An antibody Fv against an NTF2-related export protein

The surface covered by this antibody ran along a helix near the N terminus of its target, an NTF2-related export protein from Mortierellaceae, and spread onto neighbouring strands and loops. It mixed hydrophobic side chains with polar and charged ones. All the structures and binding effects that follow came from computation, and none was measured in an experiment.

The target sequence: MSDPLRAHIEIAATAADQFMNVYYNLHDTKREFLGRLYRDSSAILWNGNAYSGVKPFSEFIEKLPKSEHTVECYDAHPLPTADPNGAASLILNVSGTVQYKNEKSKRVFSQCFVLSMEGTSGTFYIWSDCFRFV

The starting antibody: VH: QVQLVQSGAEVKKPGASVKVSCKASGYTSTYYAINWMRQAPGQGLEWMGWIRIANGETTYADKFQGRVTFTLDTSISTAYMELSRLRSDDTAVYYCARAHVRRKAFEYWGQGTLVTVSS VL: DVVMTQSPLSLPVTLGQPASISCRSSQSPGKEFTFIRLHWYLQKPGQSPQLLIYLISNRFSGVPDRFSGSGSGTDFTLKISRVEAEDVGVYYCMQDYRGLSTFGQGTKLEIK

Modelled complex:
């Protein structure tokens, strides 16, 4: 495995691990800050419903009941890039359950993120988010 | 084998400038950057900044902004660090190190260059 | 600015015994997600520093498996399962955050 490819895989794994420690904790306990992980250009699909822009998506998410997400597994892999000094991207697939307040049963979910790094800064934003109850 | 070979020790007077070279042998590509550190006698390591091989873009630690300049001569695989307006507390061993731009880990280090600033 | 605090600063160890060095980042929570790149270096007496562990837990080429790294959030640990004479030197953690690198103060490991 070439060093550039190995570096991409290592970064994807490291970033995903740390992102997973942040995303659902924000969603469950500080949901008002969740929109900071997105950009107005983010492609968002929530159970088949598209959202354009951080504000409309944030307004929707804030209306959902209080939640407790439990991640069962996730995988991350780099997406190809031709520019070693350009943005790094990774795909992150998540499976788990969510418990909503006032619901007796947990719901099974699948969520796929594409995360993109701004240059070499180490700041990632959600380029794409596809969430679905299974 | 990647090796970084630095220029020899220097003795300078306060107010002068010093330019340290760092020549890479072995494979070096646009995936890498050259980082500069220093270590005062008996003290810890201090990061000074880096220069990207692909495009020459630089980042300087705030402490050194305005006094340090990094340059590259890609024709001879050599990076340079120039520190101006030297003071006695700039006496240190200066290191270059190569890092992959994504890992930011300093994988290979030069042997160090002692710069002594004394009246 | 980020401050990296190592503990202990001096670590006398009996040969063959385990050693542990901690490193804590003063990093404040940001408004965006920025991941931490954390690395460990060893500077043996009279030598340039050498990379031991990169990205928290990956051993660099040629580093013995008695060295391991771990951590999350702002707290990180380097462990040596059985200290050998060749492990003597000063250990540094280093964080890269938003393109700026910061070293800890160093931990001097000595055989007592």
């Amino acid at each position: 495995m070439s060093d550039p490819l190995r570096a991409h895989i290592e970064i994807a794994a490291t970033a995903a691990d740390q992102f997973m420690n942040v995303y659902y904790n924000l969603h469950d306990t500080k949901r008002e800050f969740l929109g900071r992980l997105y950009r107005d250009s983010s492609a968002i699909l929530w159970n088949g419903n598209a959202y354009s822009g951080v504000k409309p998506f944030s307004e929707f998410i804030e209306k959902l009941p209080k939640s407790e997400h439990t991640v069962e597994c996730y995988d991350a892999h780099p997406l190809p890039t031709a520019d070693p000094n350009g943005a790094a991207s990774l795909i992150l697939n998540v499976s788990g359950t969510v418990q909503y307040k006032n619901e007796k049963s947990k719901r099974v979910f699948s969520q796929c993120f594409v995360l993109s790094m701004e240059g070499t800064s180490g700041t990632f934003y959600i380029w794409s988010d596809c969430f679905r109850f299974v | 084998q990647v090796q970084l070979v630095q220029s020899g020790a220097e003795v300078k007077k306060p107010g002068a400038s010093v330019k340290v070279s760092c020549k890479a042998s072995g494979y070096t590509s646009t995936y890498y950057a050259i980082n500069w550190m220093r270590q005062a006698p008996g003290q810890g390591l201090e990061w000074m900044g880096w220069i990207r091989i692909a495009n020459g873009e630089t980042t300087y630690a705030d402490k050194f902004q305005g006094r340090v300049t990094f340059t590259l001569d890609t024709s001879i695989s050599t990076a340079y660090m120039e520190l101006s307006r030297l003071r006695s507390d700039d006496t240190a061993v200066y290191y270059c190190a190569r890092a992959h731009v994504r890992r930011k880990a300093f994988e290979y280090w030069g042997q160090g260059t002692l710069v002594t600033v004394s009246s | 600015d980020v401050v990296m605090t190592q503990s202990p600063l001096s670590l006398p160890v009996t040969l063959g015994q385990p050693a542990s060095i901690s490193c804590r980042s003063s990093q404040s929570p940001g408004k965006e997600f920025t991941f931490i790149r954390l690395h460990w270096y060893l500077q043996k007496p009279g030598q340039s520093p050498q990379l031991l562990i990169y990205l928290i837990s990956n051993r660099f080429s040629g580093v013995p498996d008695r060295f391991s790294g771990s951590g999350s959030g702002t707290d990180f640990t380097l462990k040596i399962s059985r200290v050998e004479a060749e492990d003597v030197g000063v250990y540094y953690c280093m964080q890269d955050y938003r393109g700026l690198s910061t070293f800890g103060q160093g931990t001097k490991l000595e055989i007592k």

We will mark antibody residues with H: for the heavy chain and L: for the light chain, numbered sequentially along each, and leave target residues without a prefix. At the start, CDR-L1 lay between the helix and the target segment from Thr120 to Phe124, while CDR-H3 met the beginning of the helix. Each design was made from the baseline, meaning the best design so far, and compared with it.

We began with L:G99S in CDR-L3, which was predicted to leave binding about the same. The glycine had only grazed Ser121, and the serine did little more beside Thr120 and Ser121. Its hydroxyl found no hydrogen-bond partner on the target, and the starting antibody remained the baseline.

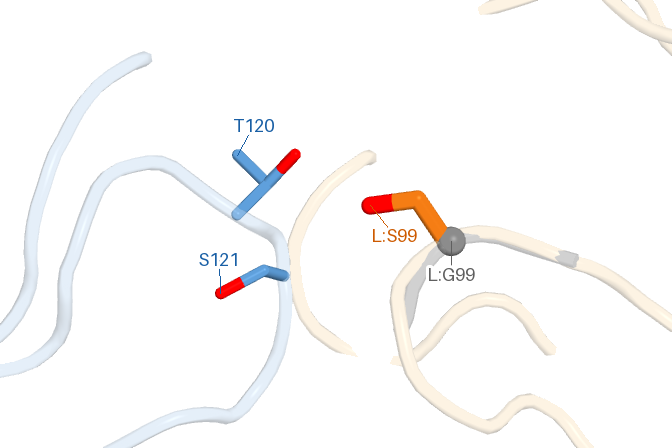
L:G99S beside Thr120 and Ser121, with the old side chain in gray, the new one in orange and target residues in blue. Dashes in these pictures mark polar contacts in a single prediction; some don't hold up in repeat predictions, and the text doesn't count them.

For H:R52K in CDR-H2, the prediction was again little change in binding. The arginine had rested against Thr120 and hydrogen-bonded to it, whereas the shorter lysine merely brushed Asn85 and Thr120. That hydrogen bond apparently counted for little, and the arginine stayed.

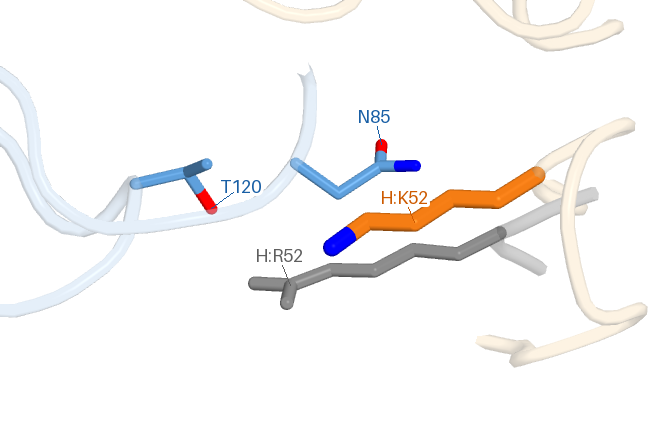
H:R52K with target residues Asn85 and Thr120.

The next design, H:R102L + L:T34H, was predicted to improve binding. In CDR-H3, H:Arg102 had touched Ala88 and hydrogen-bonded to the backbone of Asp83. The leucine gave up that bond and settled among His8, Ile11, Gly86, Ala88 and Met117, a largely nonpolar patch that plausibly suited it better than a charged group. In CDR-L1, the histidine kept the threonine's contact with Gly122 and a hydrogen bond to Thr123, and added a bond to the backbone of Ser121. Elsewhere, H:Arg52 came against Asn85 and L:Ile36 against Gln18. This comparison alone could not divide the credit between the mutations, and both entered the baseline.

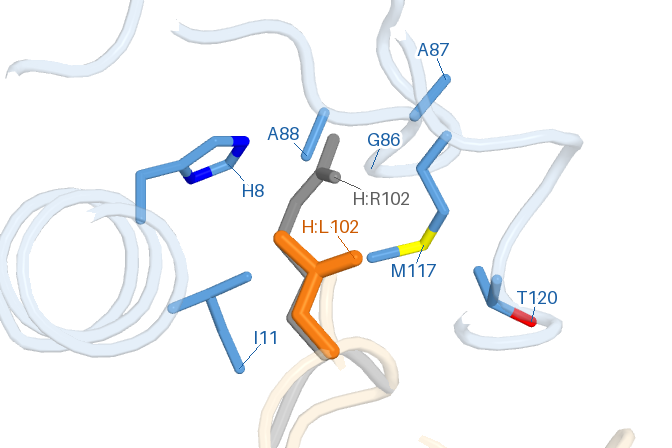
H:R102L among target residues His8, Ile11, Gly86, Ala88 and Met117.

Next door in CDR-H3, H:V101I made no appreciable difference to predicted binding. The isoleucine leaned on Thr120 as the valine had, so its extra carbon reached nothing new. H:Arg52 lost its contact with Asn85 and H:Lys104 its hydrogen bond to the Thr120 backbone, without evident cost. The mutation was not kept.

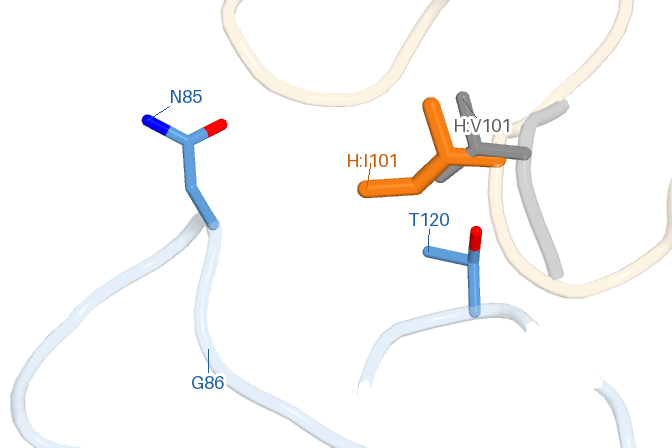
H:V101I near target residues Asn85, Gly86 and Thr120.

Then came L:F35I in CDR-L1, which was predicted to improve binding and joined the baseline. The phenylalanine had spread across Ile11, Thr14, Ala15, Gln18, Met117, Gly122 and Phe124. The isoleucine retained Ile11, Ala15, Gly122 and Phe124, along with the main-chain hydrogen bond to Gly122, while H:Arg103 ended up near the like charge of Arg6. Notice that the contacts alone did not explain the gain. Perhaps a compact, branched side chain fitted this hydrophobic space with less strain than a rigid ring.

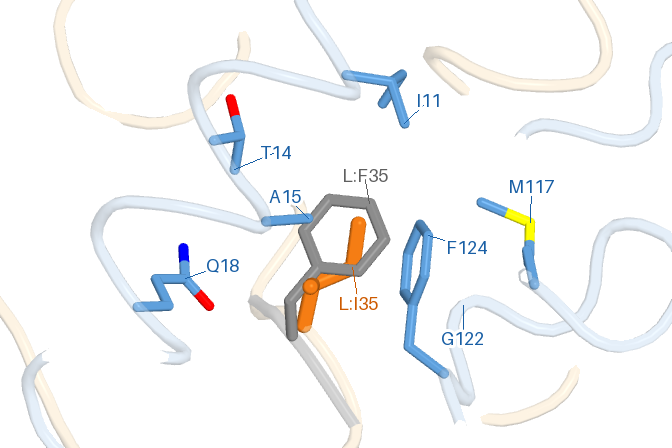
L:F35I with target residues Ile11, Thr14, Ala15, Gln18, Met117, Gly122 and Phe124.

With L:E32T, in the same loop, binding was predicted to hold steady. The glutamate had formed a salt bridge with Arg39 and lain against Thr123, but it had also sat near the negative Glu118. The threonine only skimmed Arg36 and Leu37. Losing an attraction and a repulsion together may have balanced out, and the baseline kept its glutamate.

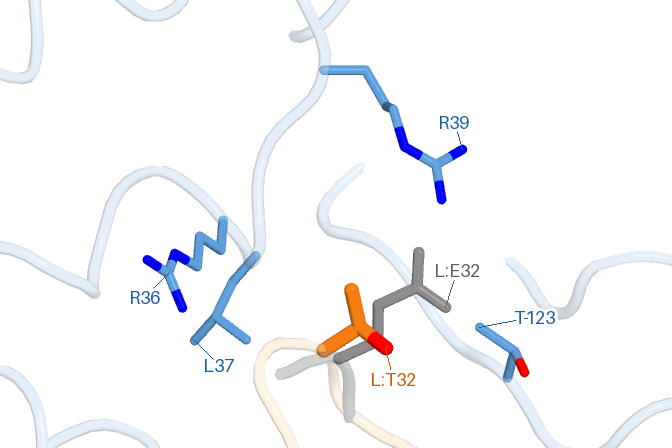
L:E32T with target residues Arg36, Leu37, Arg39 and Thr123.

One position along, L:F33Y was predicted to impair binding. The phenylalanine had nestled among Gln18, Phe19, Val22 and Phe124, its backbone hydrogen-bonded to that of Phe124. The tyrosine kept all of this, touched Ala15, and added hydrogen bonds to the backbones of Ala15 and Phe19. However, L:Glu32 lost its salt bridge to Arg39, and L:His34 its packing against Thr123. Burying a hydroxyl in this hydrophobic pocket may have cost more than the new bonds repaid, and may have nudged the loop as well. The phenylalanine stayed.

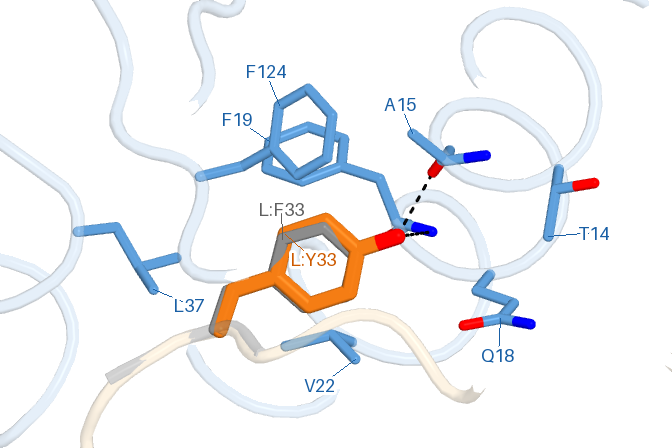
L:F33Y among target residues Ala15, Gln18, Phe19, Val22 and Phe124.

Back in CDR-H3, H:V101T was predicted to be roughly neutral for binding and was not carried forward. Threonine, similar to valine in shape but more polar, made only glancing contact with Thr120, while L:Ile35 picked up a contact with Gln18. Taken with the isoleucine variant, this suggested that close packing between this position and Thr120 mattered little.

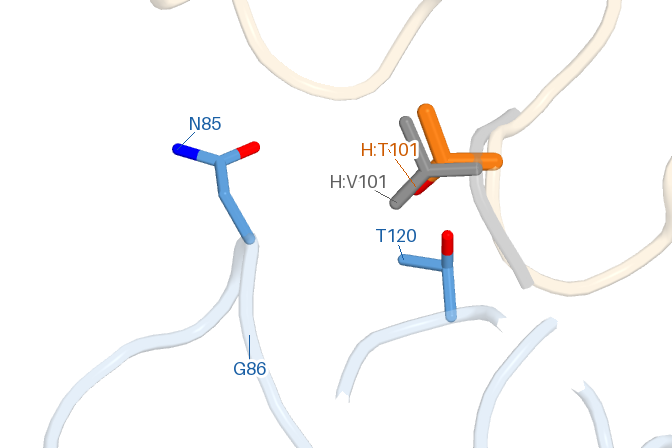
H:V101T near target residues Asn85, Gly86 and Thr120.

The CDR-H2 mutation H:A54Y left predicted binding essentially where it was. The alanine had scarcely reached Asn85, and the tyrosine now lay against it. Covering a polar loop residue probably buried little hydrophobic surface, so the larger contact brought no clear benefit. The baseline was unchanged.

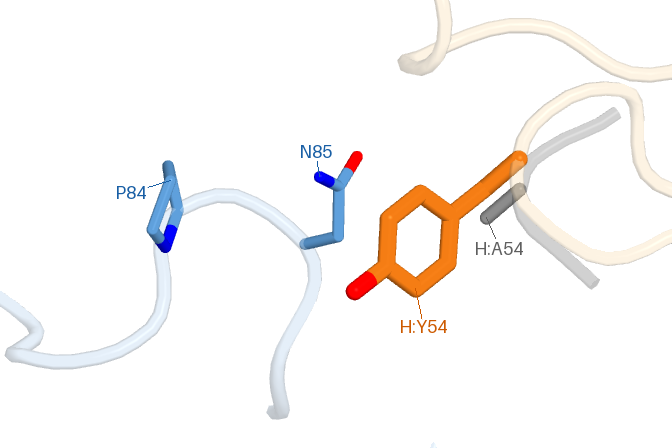
H:A54Y beside target residues Pro84 and Asn85.

The pair H:T30I + L:F33H was predicted to impair binding severely. In CDR-H1, the isoleucine touched Pro84 just as the threonine had. In CDR-L1, the histidine kept the main-chain bond to Phe124 and lay against Thr123 and Phe124, but the phenylalanine's contacts with Gln18, Phe19 and Val22 were gone. L:Lys31 also parted from Arg36. The smaller, more polar ring leaving the pocket seemed the likelier cause, although neither mutation was tested alone. Both were dropped.

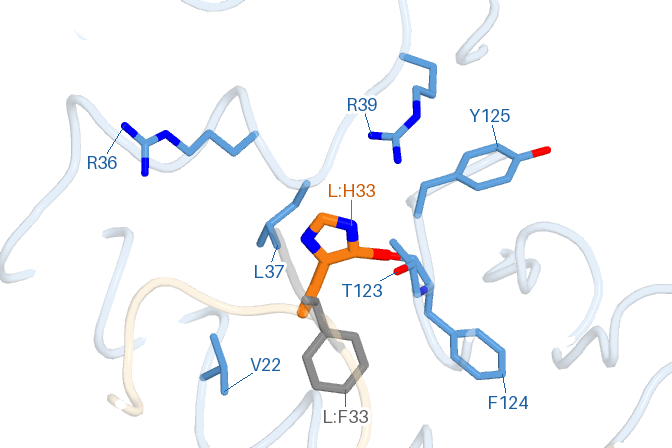
L:F33H with target residues Val22, Arg36, Leu37, Thr123 and Phe124.

L:H34T, which restored the starting residue, was predicted to improve binding and gave us a new baseline. By this stage the modelled histidine was only resting against Thr123, without its earlier hydrogen bonds. The threonine contacted both Gly122 and Thr123 and hydrogen-bonded to the latter, so a short hydroxyl side chain seemed the better match for this loop. It also suggested that H:R102L had driven the earlier paired gain, though the neighbouring L:F35I had arrived in between.

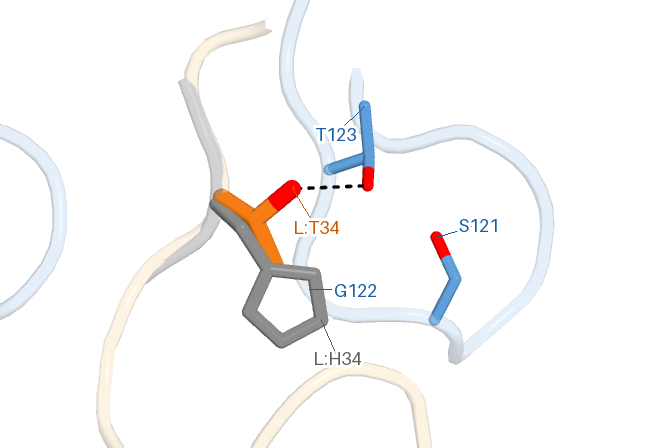
L:H34T beside target residues Ser121, Gly122 and Thr123.

No real change in binding was predicted for L:I36H, also in CDR-L1. Isoleucine and histidine each hydrogen-bonded to Gln18 through the antibody's backbone, which probably explained why the side chain made so little difference. The isoleucine was retained.

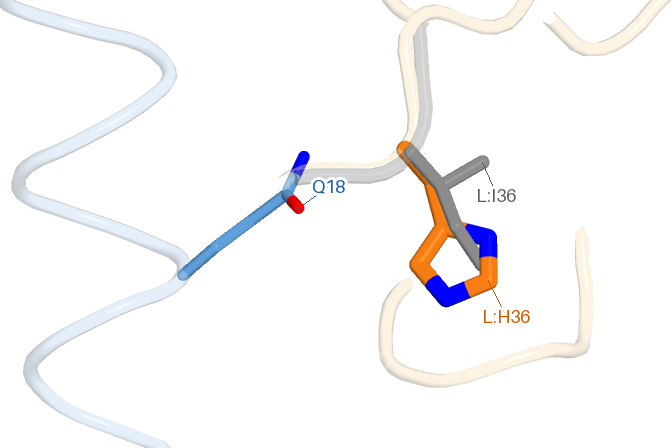
L:I36H next to target residue Gln18.

In CDR-L3, L:R98G was likewise predicted to have little effect on binding. In the baseline, the arginine had made only faint contact with Ser121, and the glycine formed a main-chain hydrogen bond with that residue. The long charged side chain appeared dispensable, but removing it offered no clear advantage, and the baseline stood.

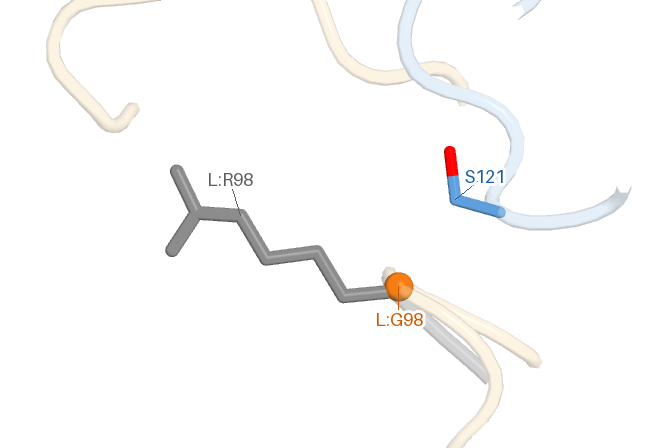
L:R98G next to target residue Ser121.

Together, H:Y31S + L:I35N were predicted to impair binding greatly. In CDR-H1, the tyrosine had covered Pro4, Pro84 and Asn85, whereas the serine offered just a hydrogen bond to Asn85. In CDR-L1, the asparagine kept the main-chain bond to Gly122 and touched Thr14, Ala15 and Phe124, but lost the isoleucine's packing against Ile11, Gln18 and Gly122. L:Phe33 gained a contact with Ala15. Each mutation traded nonpolar contact for a small polar group, so either or both could have been responsible. Neither was kept.

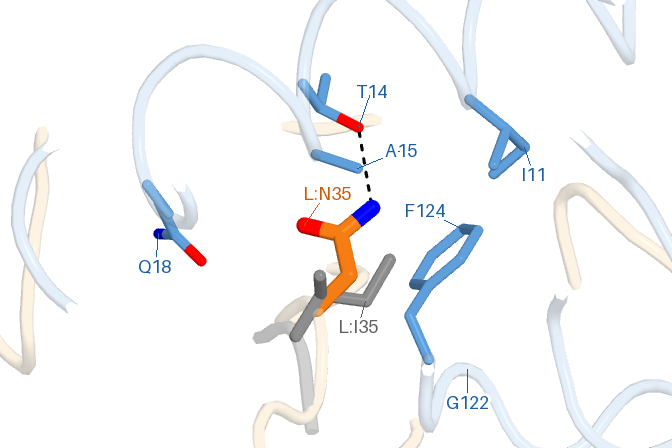
L:I35N among target residues Ile11, Thr14, Ala15, Gln18, Gly122 and Phe124.

The best design overall therefore carried H:R102L + L:F35I, and it was predicted to bind far better than the starting antibody.

Its sequence: VH: QVQLVQSGAEVKKPGASVKVSCKASGYTSTYYAINWMRQAPGQGLEWMGWIRIANGETTYADKFQGRVTFTLDTSISTAYMELSRLRSDDTAVYYCARAHVLRKAFEYWGQGTLVTVSS VL: DVVMTQSPLSLPVTLGQPASISCRSSQSPGKEFTIIRLHWYLQKPGQSPQLLIYLISNRFSGVPDRFSGSGSGTDFTLKISRVEAEDVGVYYCMQDYRGLSTFGQGTKLEIK

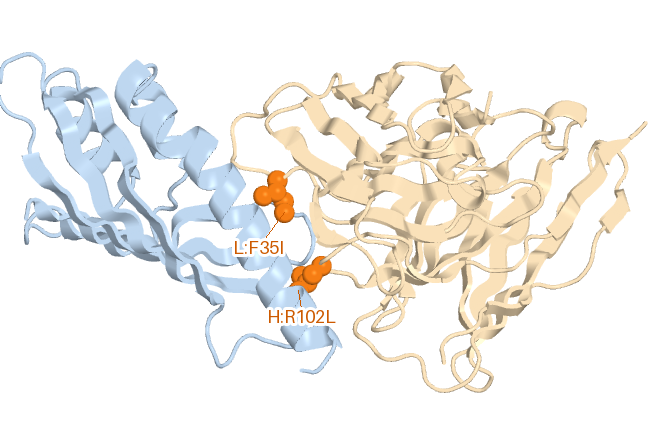
The whole final complex, with the target in pale blue, the antibody in pale orange and the side chains that differ from the start as orange spheres.

So what did this target want from a binder? The predictions favored well-fitted hydrophobic side chains: L:Phe33 against Phe19, Val22 and Phe124, the compact L:Ile35 against Ile11, Ala15 and Phe124, and probably H:Leu102 against Ile11, Ala88 and Met117. Between the light-chain anchors they favored the small L:Thr34, hydrogen-bonded to Thr123 and flanked by main-chain bonds to Gly122 and Phe124. The best model also kept the aromatic H:Tyr31 over Pro4 and Pro84, and salt bridges from H:Arg103 to Asp3 and Glu10, though no design isolated their contributions.

The predictions argued against adding a hydroxyl to L:Phe33 or having a bulky ring in place of L:Thr34 or L:Ile35. Less certainly, because the mutations came in pairs, they argued against smaller polar replacements for L:Phe33, L:Ile35 and H:Tyr31. Around the rim, contacts came and went with little predicted effect, so the fit of the hydrophobic anchors appeared to matter more than an extra hydrogen bond.